# Mutational analysis of a minibinder against a bacterial antibiotic biosynthesis monooxygenase

The target is a bacterial antibiotic biosynthesis monooxygenase, or possibly one domain of it.

Target sequence: MTDEVLEHALLHVVPGHEQAFEEAFGTARGIIASVPGFRDLSLGRCLERPATYLLLVRWDSLEAHTVGFRGSAGYQEWKALLHHFYEPFPVVEHFREVSWDEADPTTRPA

The site comprises two helical stretches of the target, Q19 to T27 and Q76 to F85, together with its loop residues V14, G16, H17, Y86 and E87. The binder is a helical miniprotein of 91 residues.

Starting binder sequence: SEKEAEEEVELAYRALEKLKPYLTDEQKIDVALRSVKAMEFSEEQALRLLDLVFEKTGPSPANFLSLRKKYEGDEFLGEVIKEFAKNNGDQ

The predicted pose of the binder on its target:
């Protein structure tokens, strides 16, 4: 049906910079929201580790994120606003929703 | 190109400028150095960014001391810090 993917990253923000990070992220939200193929995002703060954040972004397709956004001028601004906050740099992964409908056979080896 | 390189520096500078009210002088240098890594800047771009952040004269040499220690194991950033400190108040 759809190529929709969920981008997932745990963001480890330099301790003591959390307020600055959240402020910068507020600006960055506007940049990514204007990108073709962007659907929505959420940023959550870890309760157990207050300098760790959960970033989730929904995209129309993997390529909307990895080619479209990352090849855009907006991505350069995104990097400038946010990437210096991370230690270590996050692992970014993409997930496709698992369906439990009447879908085809699931996990057979090809 | 030199124009594209300067545009990248300007983007980084504008992003950091919004944060300056929340940062101590030592934090400003550290954030700029972290941006240098994140944007993969050349030495020239890095020195240019630091110059913009600190308006020619950067913070006192004492503010560089802990950052020199922090980045001593990073040859590139260590050199950037040394070059910037030489240009901004070592004399």
């Amino acid at each position: 049906m759809t190529d929709e993917v969920l981008e997932h990253a745990l963001l480890h923000v330099v301790p003591g910079h959390e307020q600055a990070f959240e402020e910068a992220f507020g600006t960055a939200r506007g940049i990514i929201a204007s990108v073709p193929g962007f659907r929505d995002l959420s940023l959550g703060r870890c309760l157990e580790r207050p300098a760790t954040y959960l970033l989730l972004v929904r995209w129309d397709s993997l390529e909307a994120h990895t080619v479209g956004f990352r090849g855009s001028a907006g991505y350069q601004e995104w990097k400038a606003l946010l990437h210096h906050f991370y230690e270590p740099f996050p692992v970014v992964e993409h997930f496709r929703e698992v369906s439990w409908d009447e879908a085809d056979p699931t996990t057979r080896p090809a | 190109s030199e124009k594209e390189a300067e545009e990248e520096v300007e983007l980084a500078y504008r992003a950091l400028e919004k944060l300056k009210p929340y940062l101590t002088d030592e934090q400003k240098i550290d954030v700029a150095l972290r941006s240098v890594k994140a944007m993969e800047f050349s030495e020239e771009q890095a020195l240019r960014l630091l110059d913009l952040v600190f308006e020619k004269t950067g913070p006192s040499p004492a503010n560089f001391l802990s950052l020199r220690k922090k980045y001593e194991g990073d040859e590139f950033l260590g050199e950037v810090i040394k070059e910037f400190a030489k240009n901004n108040g070592d004399q």

All structures and binding changes are computed for each variant, and none is measured. Each variant is made from, and compared with, the template, meaning the best design up to that point. Residues belong to the binder unless marked as the target's.

## 1. V31L

V31, in helix 2, rests against target H84. Relative to the template, V31L is likely detrimental to binding. Leucine keeps that contact and also reaches target H17, so the added bulk may crowd the two histidines.

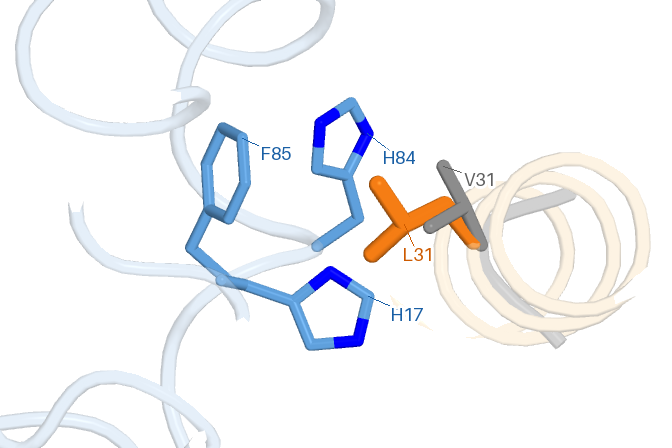
V31L beside target H17, H84 and F85, with the old side chain gray, the new one orange and target residues blue. Dashes in these pictures mark polar contacts in a single prediction; the text goes by what most predictions agree on, which may be fewer bonds.

## 2. L11R and L16V

In helix 1, L11 lies against target Q76 and E77, while L16 has no lasting contact with the target. The pair is predicted to be harmful for binding. R11 retains both neighbors and forms a salt bridge with target E77, and V16 stays uninvolved. The salt bridge may not repay the loss of a leucine, but either mutation could be responsible.

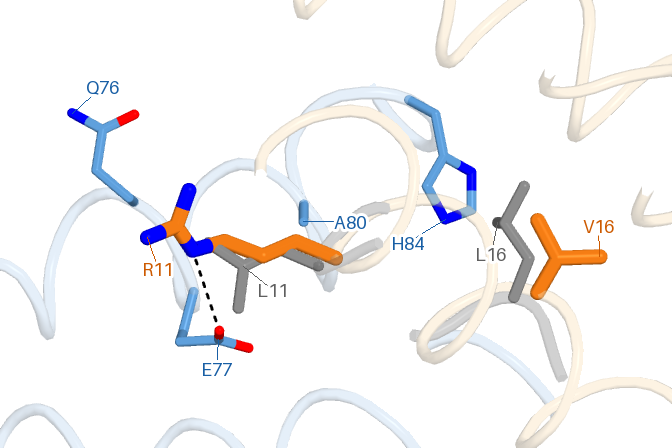
L11R and L16V with target Q76, E77, A80 and H84.

## 3. L19F and M39Y

L19 in helix 1 contacts target A20 and F85, and M39 in helix 2 contacts target K79 and A80. Together, the mutations greatly weaken predicted binding. The variant cannot be placed reliably on the target. Rigid aromatic rings may fit poorly at one or both of these aliphatic positions.

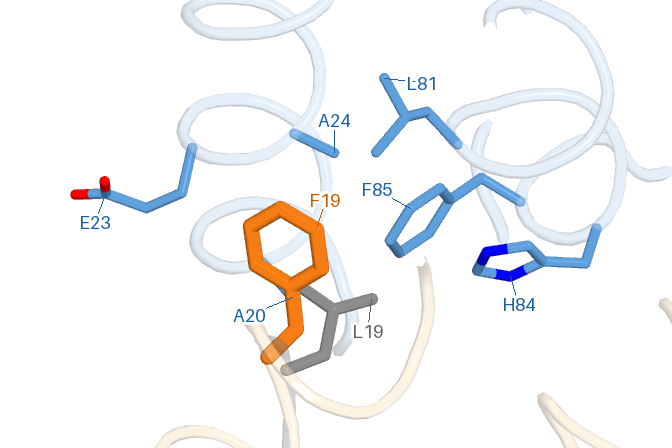
L19F among target A20, E23, A24, L81, H84 and F85.

## 4. L11S and S35H

L11 meets target Q76 and E77, while S35 in helix 2 only grazes target H84. This variant is likely very detrimental to binding, and its bound arrangement is uncertain. Serine may remove useful nonpolar surface at position 11, histidine may crowd position 35, or both.

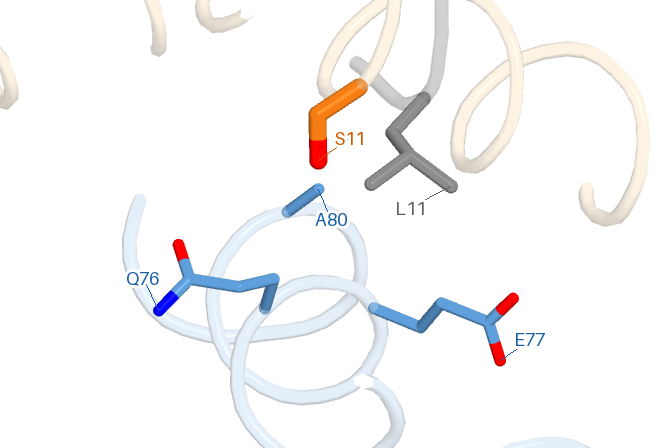
L11S near target Q76, E77 and A80.

## 5. R34P

R34, in helix 2, lies against target H84, hydrogen bonds to the backbone of target H84 and Y86, and forms a salt bridge with target E87. For binding, R34P is predicted to be severely harmful. No dependable complex emerges. Proline can supply none of arginine's polar interactions and probably also distorts the helix.

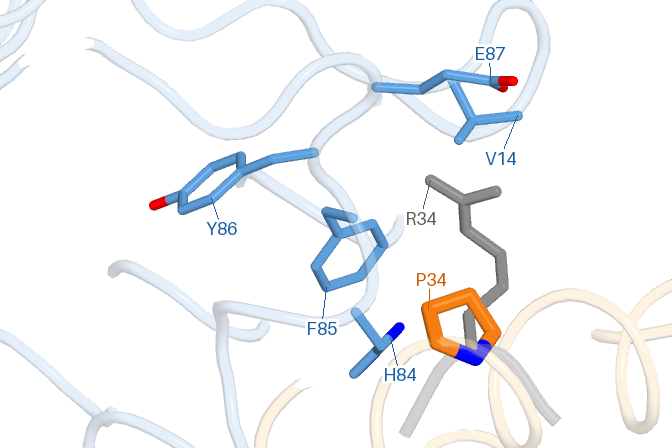
R34P laid onto the template's pose, with target V14, H84, F85, Y86 and E87.

## 6. L11S and R34K

These mutations alter both the leucine beside target Q76 and E77 and the arginine paired with target E87. They sharply weaken modelled binding, leaving no well-defined binding mode. Keeping a positive charge at position 34 is insufficient here, although the variant does not separate the two effects.

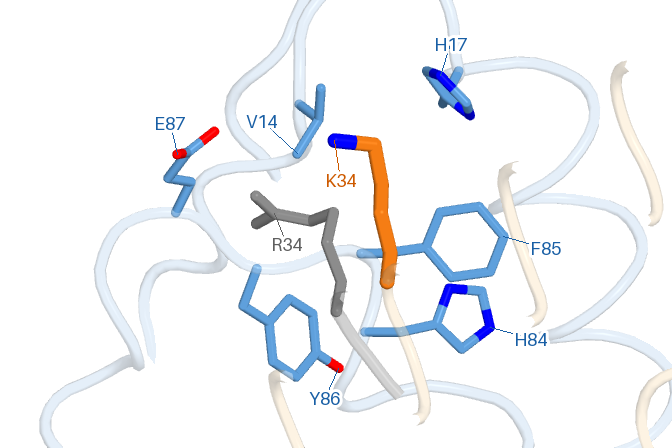
R34K with target V14, H17, H84, F85, Y86 and E87.

## 7. K18R and T57L

K18 in helix 1 brushes target T27, and T57 in helix 3 makes no persistent target contact. The pair is likely beneficial for binding, and the variant becomes the template. R18 lightly touches target T27 and L81, while L57 remains outside the interface. Arginine's reach or leucine's preference for helices might help, but so small a contact change does not explain the gain.

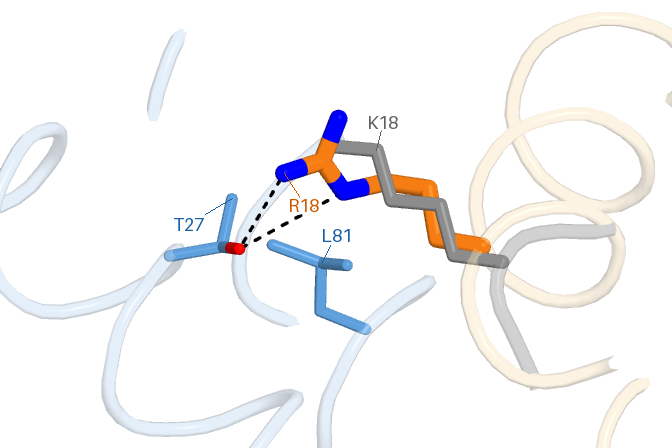
K18R beside target T27 and L81.

## 8. A12W and R34T

A12 in helix 1 makes marginal contact with target A80. In this template, R34 rests against target V14 and H84 and pairs with target E87. The computed effect on binding is very harmful, with no reliable placement of the binder. Threonine cannot form the salt bridge, and tryptophan may be too large for position 12.

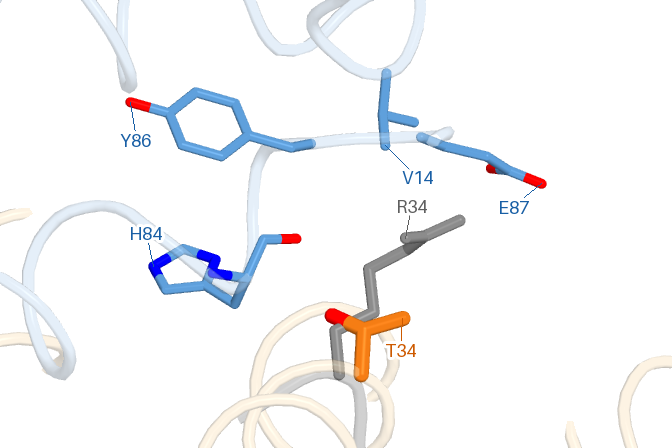
R34T laid onto the template's pose, with target V14, H84, Y86 and E87.

## 9. R34H

Only the arginine contacting target V14, H84 and E87 is replaced. R34H greatly weakens predicted binding. Histidine lies against target H84 and hydrogen bonds to its backbone, but loses the contact with target V14 and the salt bridge. Y22 also separates from target Q19. A shorter, mostly neutral side chain appears unable to span this loop region.

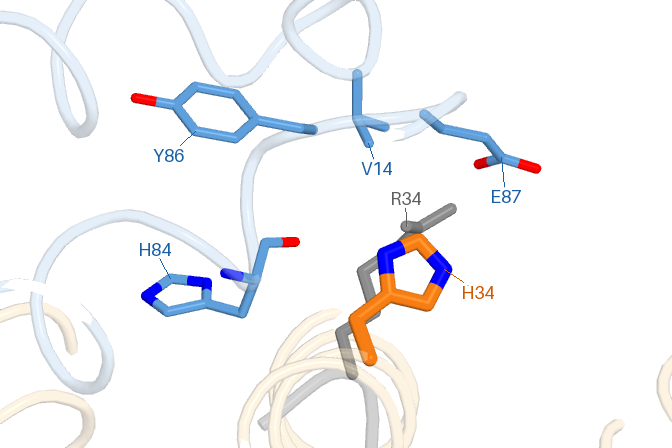
R34H near target V14, H84, Y86 and E87.

## 10. L19M and M39W

L19 sits against target A20 and F85, and M39 against target K79 and A80. Relative to the template, this pair is likely highly detrimental to binding, and the complex is poorly defined. As in variant 3, an aromatic residue at position 39 accompanies a large loss, but both variants also replace L19, so the cause remains open.

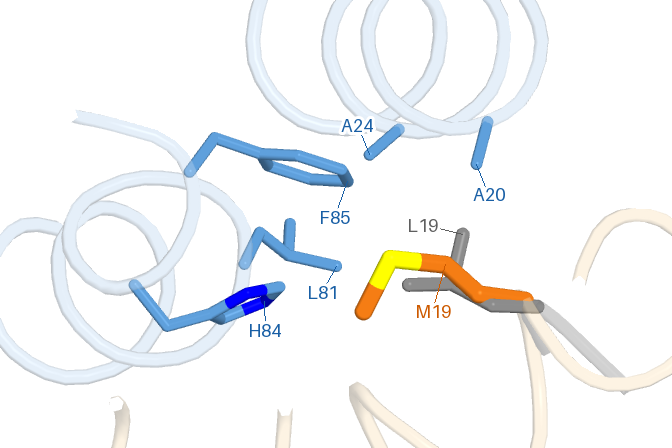
L19M among target A20, A24, L81, H84 and F85.

## 11. R34K

Lysine now replaces the arginine at target V14, H84 and E87 with no accompanying mutation. The exchange is predicted to be harmful for binding. K34 preserves these contacts, including the salt bridge, although a contact that L16 makes with target H84 in this template disappears. The loss is milder than with histidine, suggesting that length and charge both matter and that arginine's broad guanidinium group adds something further.

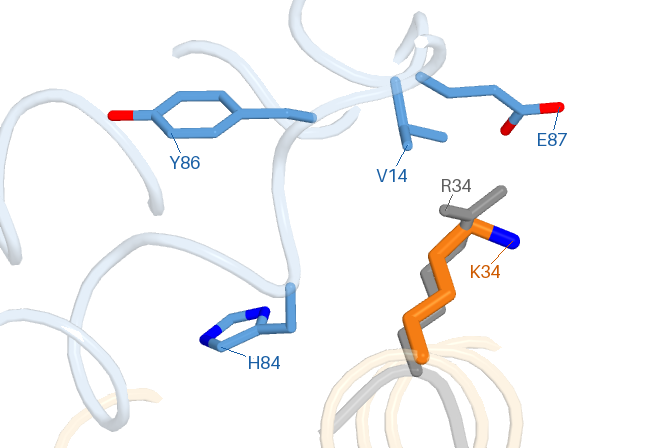
R34K beside target V14, H84, Y86 and E87.

## 12. V31A

The valine resting on target H84 is shortened to alanine. V31A improves predicted binding and is carried forward. A31 only skims target H17 and H84, but loop residue L23 gains contacts with target H17 and A20, and Q27 hydrogen bonds to the backbone of target G16. Together with V31L, this suggests that a small residue here lets the surrounding surfaces settle closer.

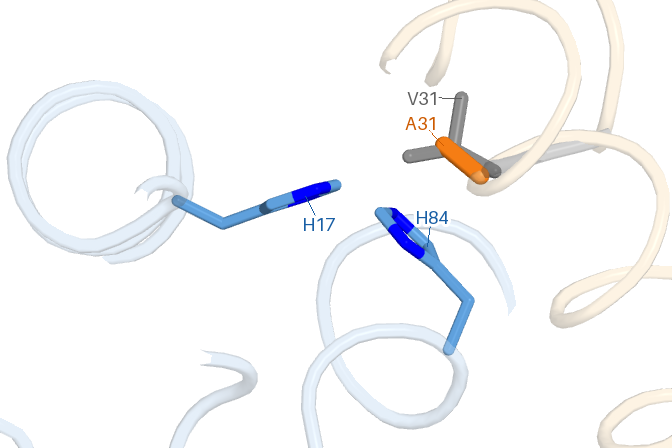
V31A with target H17 and H84.

## 13. E10L and K69E

Neither E10 in helix 1 nor K69 in helix 4 consistently touches the target. The pair is likely detrimental to binding. The new residues also stay clear, yet R18 loses contact with target T27, and Q27 loses its hydrogen bond to target G16. An indirect shift in the binder's shape or seating is plausible.

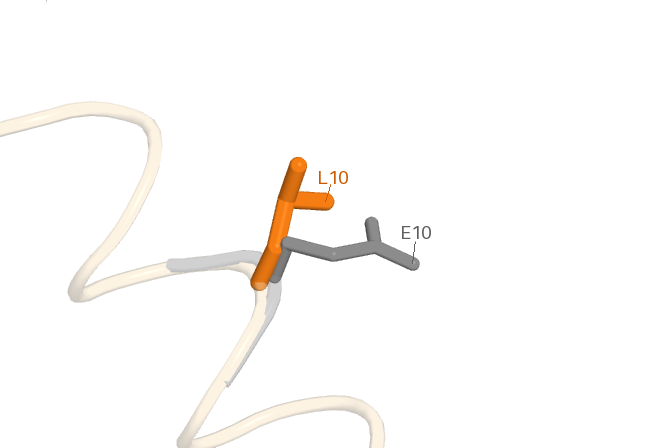
E10L, with no target residue close enough to be drawn.

## 14. N63D and A85L

N63 in helix 4 and A85 in helix 5 both lie outside the interface. For binding, the combination is predicted to be beneficial, and both mutations enter the template. Neither new side chain engages the target, so the contacts offer no explanation. One or both may stabilize the binder's fold.

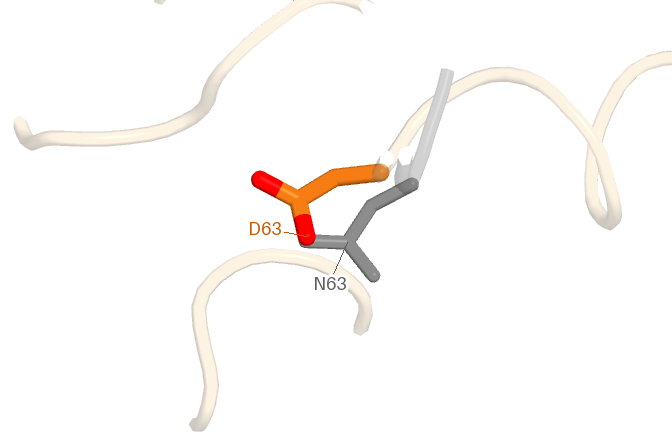
N63D, with no target residue within drawing range.

## 15. A15M and A38E

A15 in helix 1 sits against target A80 and L81, and A38 in helix 2 against target H83. The mutations strongly weaken modelled binding. Both positions keep their partners, with M15 adding target E77 and E38 adding target F89. However, S35 parts from target H84 and M39 from target K79, suggesting that one or both longer side chains prop the surfaces apart.

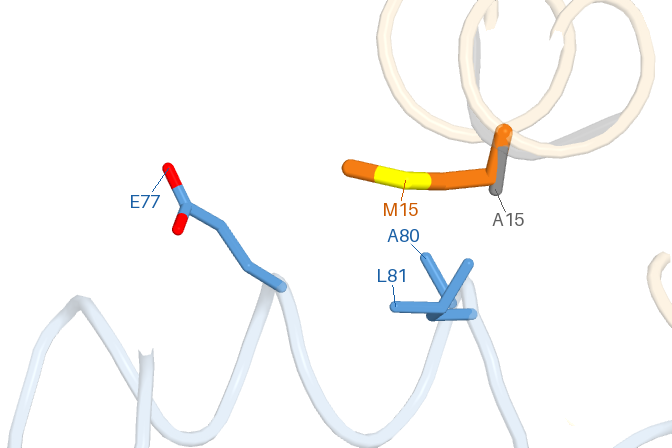
A15M beside target E77, A80 and L81.

## 16. K3E and L65E

K3 in helix 1 and L65 in helix 4 have no regular partners on the target. The pair is likely neutral for binding, and the template is unchanged. Neither glutamate joins the interface, which may be why the added negative charge is tolerated.

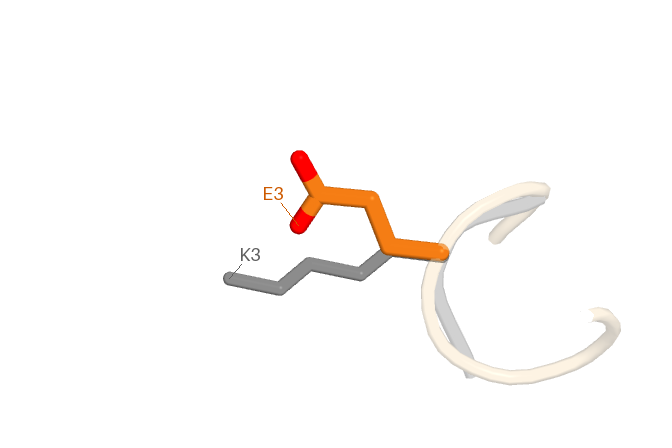
K3E, with no target residue near enough to show.

## 17. R18Y and L23Y

R18 lightly touches target T27 and L81, while L23 lies against target H17 and A20. The two tyrosines are predicted to be harmful for binding. Y18 contacts target E23, T27 and L81, hydrogen bonding to target T27 and to both the side chain and backbone of target E23. Y23 keeps the leucine's partners.

Elsewhere, L19 shifts from target A20 to target A24, Q27 loses its bond to target G16, and S35 leaves target H84. The new interactions seem to come at the cost of the fit of helix 2.

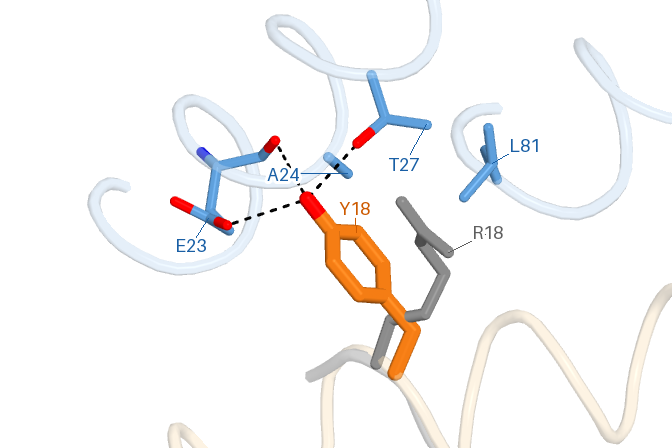
R18Y with target E23, A24, T27 and L81.

## 18. A15I

The alanine facing target A80 and L81 is now mutated alone. A15I greatly weakens predicted binding. Isoleucine keeps both contacts and L19 gains target A24, but L11 loses target Q76 and S35 loses target H84. Consistent with variant 15, position 15 appears to be a point of close approach where extra bulk displaces the binder.

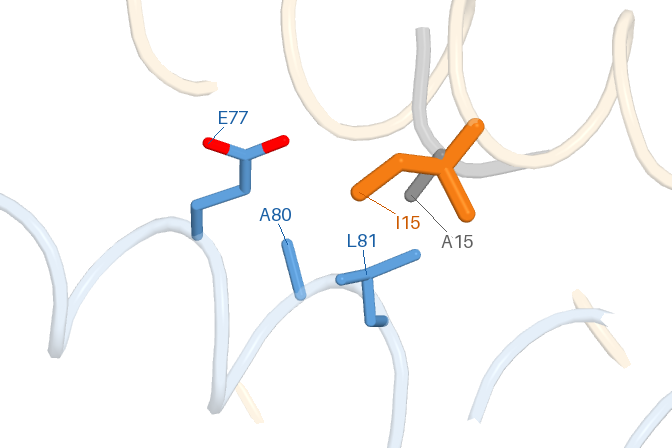
A15I near target E77, A80 and L81.

## 19. K69E

K69, outside the interface in helix 4, has its charge reversed with no other mutation. K69E is likely neutral for binding and is not retained. E69 likewise does not engage the target. This points to E10L as the more probable source of the loss in variant 13, although the templates differ.

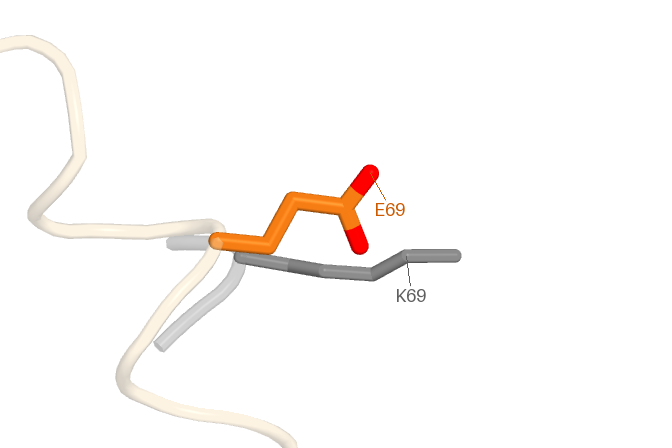
K69E, with no target residue close enough to appear.

## The resulting design

The best design is variant 14, which carries K18R, V31A, T57L, N63D and A85L. Its predicted binding is far better than that of the starting design, and its interface is modelled with confidence.

Final binder sequence: SEKEAEEEVELAYRALERLKPYLTDEQKIDAALRSVKAMEFSEEQALRLLDLVFEKLGPSPADFLSLRKKYEGDEFLGEVIKEFLKNNGDQ

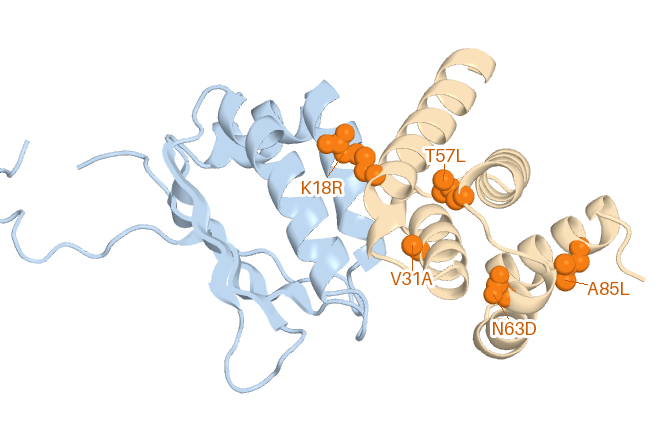
The whole final complex, with the target pale blue, the binder pale orange and side chains that differ from the start as orange spheres.

## What the target wants from a binder

The predictions favor two helices lying close against the site, with aliphatic side chains providing much of the packing. L11 covers target Q76, E77 and A80, L19 meets target A20 and F85, L23 meets target H17 and A20, and M39 meets target K79 and A80. Variants replacing these residues all fare worse, though each carries a second mutation.

Polar interactions complete the interface. Arginine is preferred over every alternative tried at position 34, where it lies against target V14 and H84 and forms a salt bridge with target E87. Y22 hydrogen bonds to target E23 and Q27 to the backbone of target G16, although neither is tested by mutation.

Small side chains are favored where the surfaces approach closely: alanine at position 15, opposite target A80 and L81, and at position 31, opposite target H17 and H84. S35 and A38, facing target H84 and H83 respectively, may follow the same rule, on weaker evidence.

The predictions argue against replacing R34, enlarging these small residues, or introducing aromatic rings at positions 19 and 39 together. They also disfavor gaining local contacts at the expense of the fit elsewhere along the two helices.